# A nanobody against a PUA-like domain

A tryptophan in a loop, with an aspartate beside it, marks this site on a predicted RNA-binding protein from Acidobacteriota that contains a PUA-like domain. All structures and changes in binding here come from prediction, not measurement.

Target sequence: MPYLLKSEPDKYSYDDLLRDGETTWDGIKNNQALIYLRNMKKGEKLVIYHSNVGKAAIGTASVVSNGTDPDDPKTPIVRIKPGKRLKREKTLDDLRNSPLFTDSLLFRQFRLSVVPITDEQYDWLVHG

Starting nanobody: QVQLAESGGGLVQAGGSLRLSCAASGRTDDLREMGWFRQAPGKERDFVAGILRSSSYTYYADSVKGRFTITRDNYKNTLYLQMDSLKPEDTAVYYCKGREGSIYGGGKGAVWGQGTLVTVSS

Predicted starting complex, target first:
């Protein structure tokens, strides 16, 4: 199951991810988002979405590993690596106008930073 | 605010060992995660090993697992990479990385060192 990861570009942009290569996707405190993080599997497909400013899906990533810190077992350690910047960014308005995103958690829960998406939604974000 | 300086690179025969050091200076209390990356000529920068600041949790790229060991000396603010059983494929410039803050908790981006060259001859 693919996921959309929100990130504020002023804090951590897709360009930062490209520069860093592989990184731990951390700092999430929302319990529902943590549940989705724990469910991620190695190789899982991801889309990075810029929130707050320049609201748009920007590029792909993938899950490298999902582990548990023995000193903080409630918080998953999910490492990701960047894929490629989307050929065309998909803005919030593009998503609102797409029938694939009707009733999406992206719109219903503004503060949810880890959003499960369908394979069709992922394909449209990357290829549409 | 944070500066990273690598040392310990050099020329070594295949099967040999090297220990890389990364000295951190400045405001090091914001470093949440540290690690090593490497870049071979004509290739992208690849992850090698990492360690969390608040725990002994370490992680390694598959290609170095069992051969490389990452450690941290809190008294010296120094990150180490012990590289054993070196192969010619390990030849690269090795970079130390520190990440300030968390993705969602504020603080932005990684701090990188200037790199240290490791050459492994056959």
């Amino acid at each position: 199951m693919p996921y959309l990861l929100k990130s504020e570009p002023d804090k951590y942009s897709y360009d930062d991810l490209l520069r860093d290569g592989e990184t731990t996707w951390d700092g999430i405190k929302n319990n529902q988002a943590l549940i989705y993080l724990r469910n991620m599997k190695k190789g899982e497909k991801l889309v990075i979405y810029h929130s707050n400013v320049g609201k748009a899906a920007i590029g792909t990533a993938s899950v490298v590993s999902n582990g548990t810190d023995p000193d903080d077992p409630k918080t998953p350690i999910v490492r990701i690596k960047p894929g490629k910047r989307l050929k065309r960014e998909k803005t919030l308005d593009d998503l609102r106008n797409s029938p694939l995103f009707t009733d999406s958690l992206l719109f219903r829960q503004f503060r949810l930073s880890v959003v499960p998406i369908t394979d069709e939604q992922y394909d449209w974000l990357v290829h549409g | 605010q944070v500066q990273l300086a690598e040392s310990g690179g050099g020329l070594v025969q295949a099967g040999g060992s090297l220990r890389l050091s990364c000295a951190a200076s400045g405001r090091t209390d914001d470093l949440r995660e540290m690690g090593w990356f490497r870049q071979a000529p004509g290739k992208e920068r690849d992850f090698v090993a990492g360690i969390l600041r608040s725990s002994s949790y370490t992680y390694y790229a598959d290609s170095v697992k069992g051969r490389f060991t990452i450690t941290r000396d809190n008294y010296k603010n120094t990150l180490y990479l012990q590289m054993d059983s070196l192969k010619p494929e390990d030849t690269a410039v090795y970079y130390c990385k520190g990440r300030e803050g968390s993705i969602y908790g504020g603080g932005k981006g990684a701090v990188w060192g200037q790199g240290t060259l490791v050459t492994v001859s056959s």

Numbering is sequential along each chain, not an antibody scheme. The nanobody's CDR3 loop lies against target Trp25 and Asp26, while CDR2 meets target Asp69, Ile77 and Arg79. Every replacement is in the nanobody, and each round is compared with the baseline, the best design so far.

## CDR2 and the Trp25 loop

Round 1. What do Ser54His in CDR2 and Gly105Glu in CDR3 do?

Result: The pair is computed to be favorable and becomes the baseline. His54, like the serine, only grazes target Asp71, and Glu105 newly brushes target Lys29. CDR3 also loses backbone hydrogen bonds to target Asp26, so the contacts leave the gain unexplained.

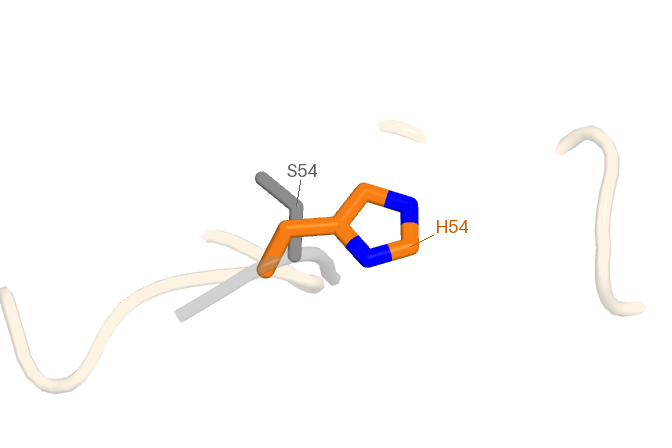
Ser54His, with no target residue near enough to draw; close-ups show old side chains in gray, new ones in orange and target residues in blue. These views use one predicted model apiece and draw its polar contacts as dashes; a bond that most other predictions lack is treated as absent in the text.

Round 2. How do Leu52Phe, Tyr59Arg and Ile103Val fare?

Result: They are computed to be strongly unfavorable. Phe52 and Val103 keep their predecessors' contacts. Arg59 gains a salt bridge to target Glu22 but puts positive charge beside target Arg79, where tyrosine made a hydrogen bond. Repulsion may contribute, as may Tyr104's loss of contact with target Trp25.

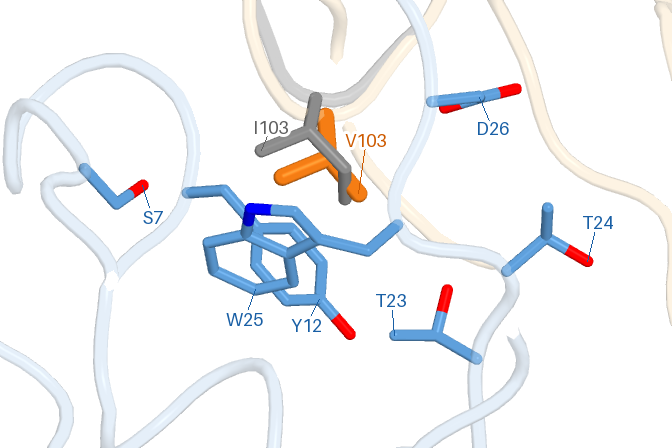
Ile103Val near target Tyr12, Trp25 and Asp26.

Round 3. What follows from Arg99Ser and Tyr104Phe in CDR3?

Result: The change is computed to be very unfavorable, with no reliable pose. Serine cannot reproduce Arg99's salt bridge to target Asp26, and phenylalanine lacks Tyr104's hydroxyl, which suits hydrogen bonding to target Trp25 and the Lys6 backbone. Either loss could matter.

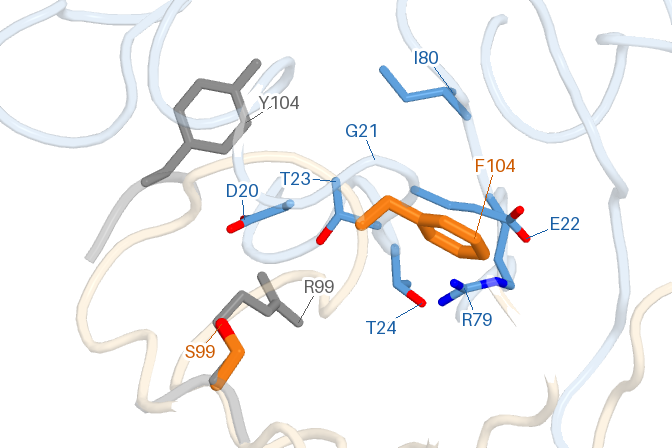
Tyr104Phe and Arg99Ser laid onto the earlier pose, with target Glu22, Thr23, Thr24 and Arg79.

Round 4. What about Ser55Arg, Tyr59Arg and Gly107Arg?

Result: This trio is computed to be highly unfavorable, and its placement is uncertain. Ser55 had hydrogen-bonded to target Asp69 and Tyr59 to target Arg79, while Gly107 skimmed target Lys11. Added positive charge may sit poorly near those basic residues.

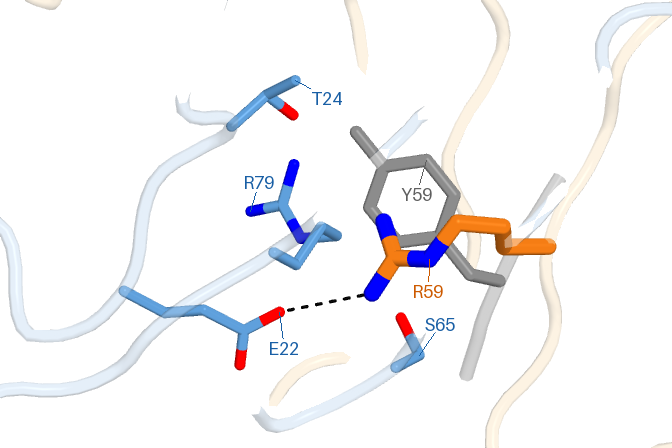
Tyr59Arg near target Glu22 and Arg79.

Round 5. How do Tyr57Thr, Tyr104Phe and Gly106Pro compare?

Result: Computed to be strongly unfavorable, they yield no dependable pose. Threonine removes the ring that lay against target Pro70 and Ile77, position 104 again loses its hydroxyl, and proline stiffens CDR3 near target Lys11. These effects cannot be separated.

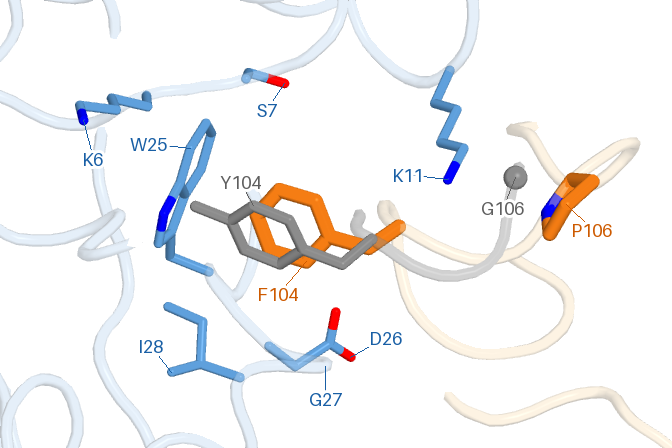
Tyr104Phe and Gly106Pro near target Lys6, Lys11 and Trp25.

Round 6. What happens with Tyr59Arg, Gly106Leu and Gly109Ala?

Result: The set is computed to be very unfavorable, and docking is again uncertain. Both CDR3 glycines had only light target contacts. Arg59 is common to three large losses, suggesting a poor match for target Arg79, though it is never tested alone.

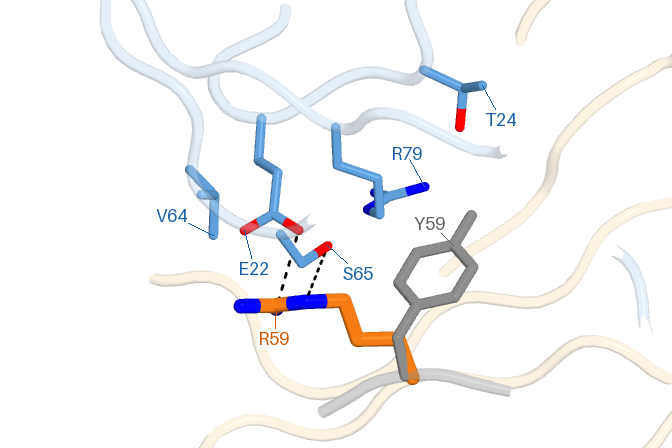
Tyr59Arg beside target Glu22, Ser65 and Arg79.

## CDR3 from Lys11 to Ile28 of the target

Round 7. What comes of Ser55Leu, Tyr104Trp and Gly109Asp?

Result: They are computed to be unfavorable. Leu55 touches target Asp69 but cannot hydrogen-bond through its side chain. Trp104 retains target Gly27 and Ile28 while losing the tyrosine's hydrogen bonds, and Asp109 finds no steady partner. Nanobody Lys97 and Arg99 also lose hydrogen bonds.

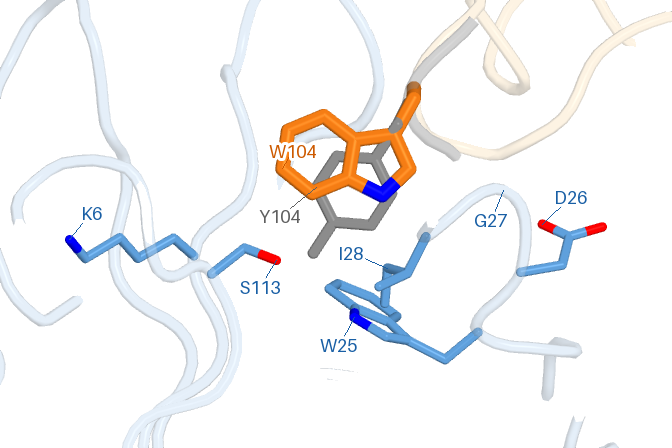
Tyr104Trp near target Trp25, Gly27 and Ile28.

Round 8. And Lys97Gln, Ser102Thr and Tyr104Gln, all in CDR3?

Result: This combination is computed to be favorable and is carried forward. Thr102, with its extra methyl, contacts target Gly27 as well as Asp26. Gln104 keeps only target Gly27 and Ile28, and Gln97 merely grazes target Asp20 and Glu22, which lysine engaged. Tyr104's hydrogen bonds are evidently dispensable here, but the mostly reduced contacts do not explain the gain.

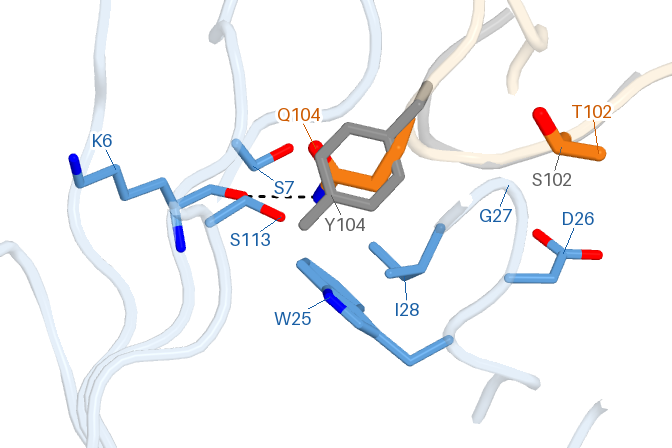
Tyr104Gln and Ser102Thr near target Asp26, Gly27 and Ile28.

Round 9. What is the effect of Asp30Glu, Gly106Pro and Ala110Asn?

Result: The three are computed to be favorable and join the baseline. In CDR3, light touches become firmer: Pro106 rests against target Lys11, and Asn110's amide can donate the new hydrogen bond to target Asp20. Both may help, while position 30 in CDR1 still lacks steady contact.

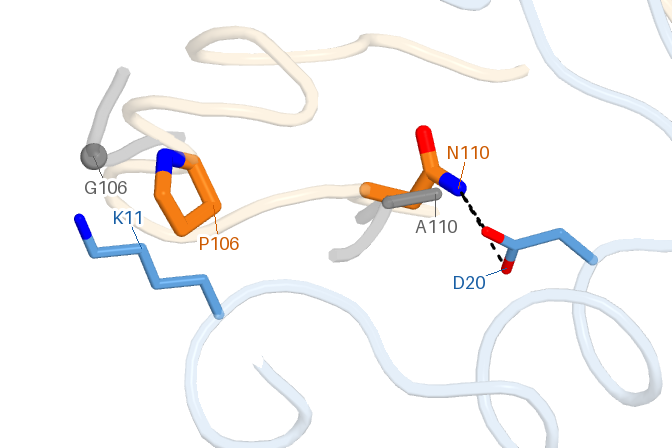
Ala110Asn and Gly106Pro with target Asp20 and Lys11.

## The edges of Asp26 and the Asp69 loop

Round 10. What do Arg32His in CDR1 and His54Arg in CDR2 bring?

Result: The pair is computed to be unfavorable. Position 32 still only brushes target Asp26, and position 54 has no steady contact either way. Arg99 loses its hydrogen bond to the target Thr24 backbone, but the cause of the decline is unclear.

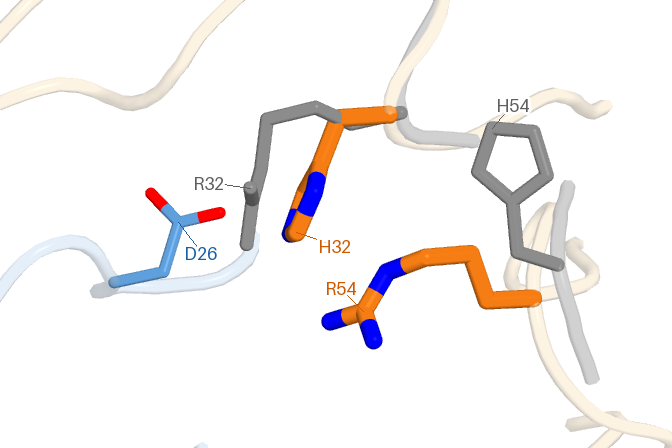
Arg32His and His54Arg, with target Asp26.

Round 11. How do Ser55Phe and Ile103Met perform?

Result: Their effect is computed to be strongly unfavorable. Met103 preserves isoleucine's contacts with target Tyr12, Trp25 and Asp26. Phe55 gives up serine's hold on target Asp69 and Asp71, plausibly because a large nonpolar ring ill suits this acidic loop.

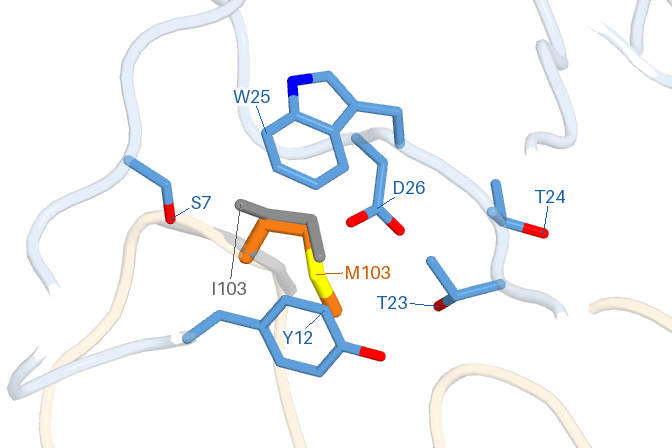
Ile103Met near target Tyr12, Trp25 and Asp26.

Round 12. What follows Ser55Thr, Tyr57Glu and Arg99Tyr?

Result: They are computed to be highly unfavorable, leaving no trustworthy pose. Glu57 swaps a packing ring for negative charge near target Asp69, and Tyr99 cannot form a salt bridge with target Asp26. Thr55 keeps a hydroxyl, but its own effect is hidden.

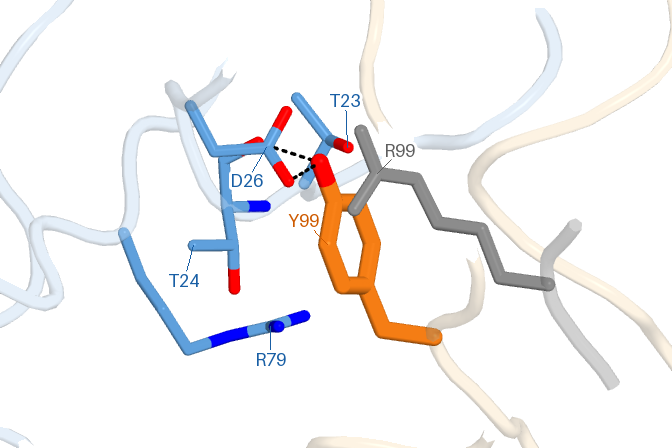
Arg99Tyr near target Thr24 and Asp26.

Round 13. What about Tyr57Met and Tyr59His in CDR2?

Result: Replacing both tyrosines is computed to be very unfavorable. Met57 keeps target Thr68 and Ile77 and gains Pro70, but leaves Gly67 and Asp69. His59 still meets target Arg79 and adds Ile77. Broad tyrosine rings may cover this surface better.

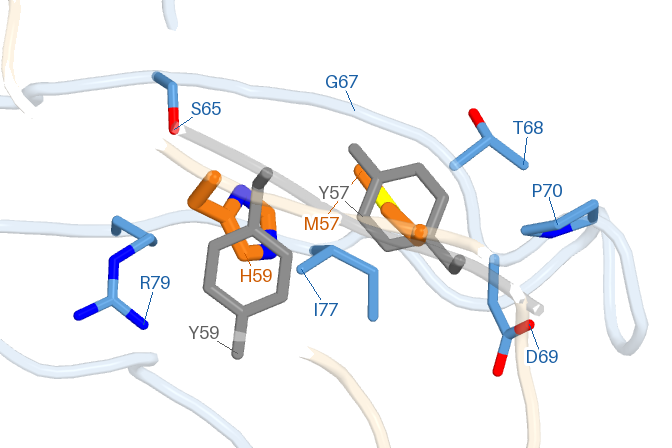
Tyr57Met and Tyr59His near target Asp69, Ile77 and Arg79.

Round 14. How do Ser55Tyr and Pro106Phe turn out?

Result: A strongly unfavorable change is computed. Phe106 contacts target Asp10 as well as Lys11, but Tyr55 loses serine's contacts with target Asp69 and Asp71. A hydroxyl on so long a side chain apparently cannot substitute.

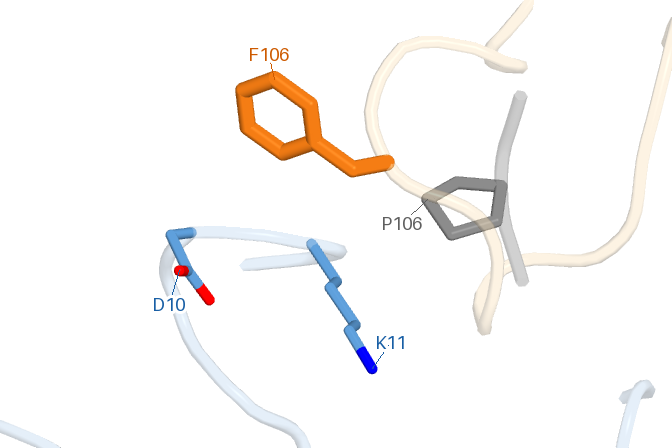
Pro106Phe near target Asp10 and Lys11, with the old binder laid onto the new pose.

## CDR3 and its neighboring loops

Round 15. What happens with Thr102Asn and Pro106Gln?

Result: These are computed to be unfavorable. Asn102 still meets target Asp26 and Gly27, and Gln106 still meets target Lys11, but Gln104 loses a backbone hydrogen bond to that lysine. Threonine and proline may hold the loop in a better shape.

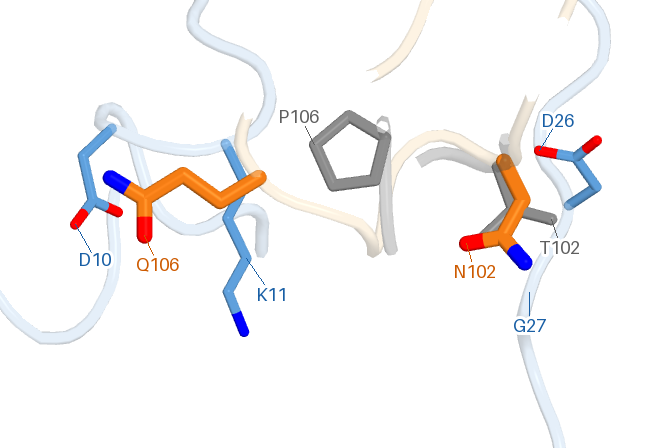
Thr102Asn and Pro106Gln near target Lys11, Asp26 and Gly27.

Round 16. What do Leu52Phe and Gly101Ala do?

Result: Together they are computed to be highly unfavorable. Position 52 shifts from target Asp69 to Ile77, and position 101 loses its faint touch on target Asp26. Extra bulk may disturb either loop, though these small shifts hardly explain so large a loss.

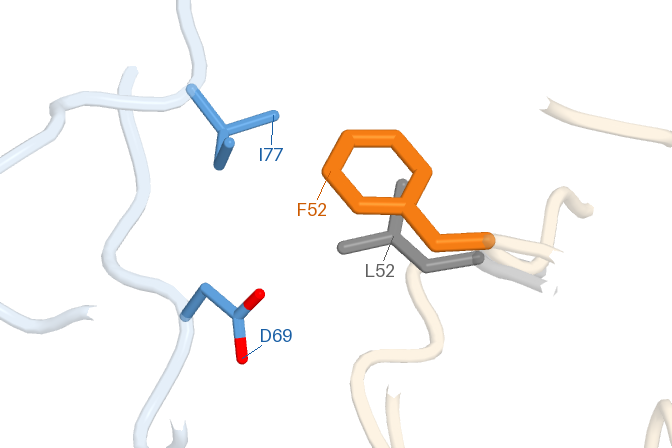
Leu52Phe with target Asp69 and Ile77.

Round 17. How do Arg32His, Arg53Trp and Glu100Gln fare?

Result: The set is computed to be favorable and becomes the baseline. His32 now hydrogen-bonds to target Asp26, while positions 53 and 100 make no steady contact before or after. Tyr57 gains a hydrogen bond to the target Thr68 backbone. Since His32 also appears in round 10, any benefit probably depends on its companions. Arg99's bond to target Thr24 is lost here too, so it seems expendable.

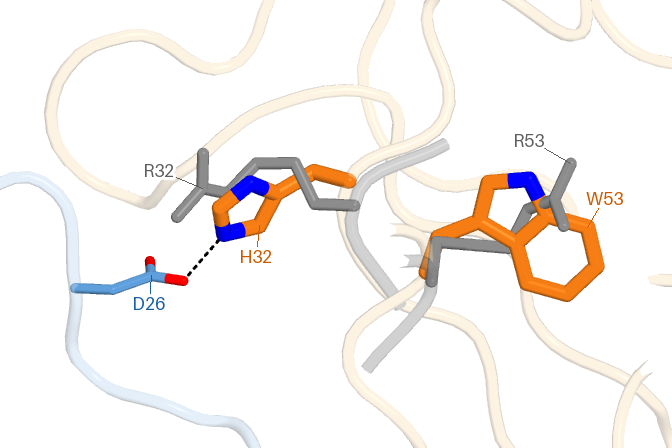
Arg32His and Arg53Trp, with target Asp26.

Round 18. What do Thr102Ser and Gln104Tyr, which restore starting residues, do?

Result: The reversal is computed to be strongly unfavorable. Tyr104 regains its hydrogen bonds to target Lys6 and Trp25, but glutamine's backbone bond to target Lys11 disappears, and Ser102 leaves target Gly27. The threonine and glutamine are favored as a pair, even though tyrosine touches more of the target.

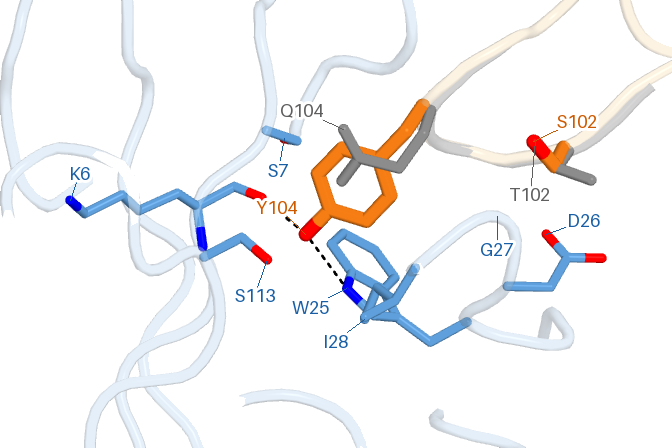
Gln104Tyr and Thr102Ser near target Lys6, Trp25 and Gly27.

## The whole interface

The best design comes from round 17 and carries the replacements of rounds 1, 8, 9 and 17. It is computed to be far more favorable than the start, with a confidently modelled interface.

Final nanobody: QVQLAESGGGLVQAGGSLRLSCAASGRTDELHEMGWFRQAPGKERDFVAGILWHSSYTYYADSVKGRFTITRDNYKNTLYLQMDSLKPEDTAVYYCQGRQGTIQEPGKGNVWGQGTLVTVSS

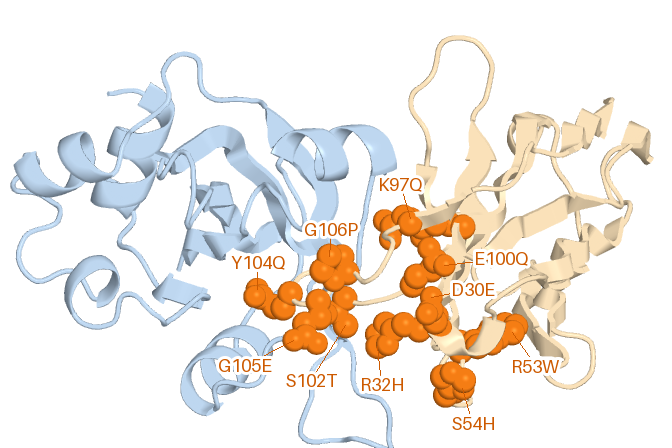
The final complex, target pale blue and nanobody pale orange, with side chains that differ from the start as orange spheres.

The predictions favor surrounding target Asp26 with positive Arg99, hydrogen-bonding His32 and the backbone of Ile103, whose nonpolar side chain meets target Tyr12 and Trp25. They prefer compact Thr102 with polar Gln104 over target Gly27 and Ile28, Pro106 against target Lys11, and a donor, Asn110, at target Asp20.

In CDR2 they favor small, polar Ser55 and aliphatic Leu52 at target Asp69, with tyrosines at 57 and 59 covering target Ile77 and Arg79. Nanobody Glu33 and Asp62 keep salt bridges to target Arg79 and Lys42.

Because replacements always come in groups, these preferences are inferences. The predictions argue against bulk at 52 or 55, arginine at 59, phenylalanine at 104, and giving up Arg99 or either CDR2 tyrosine at 57 and 59.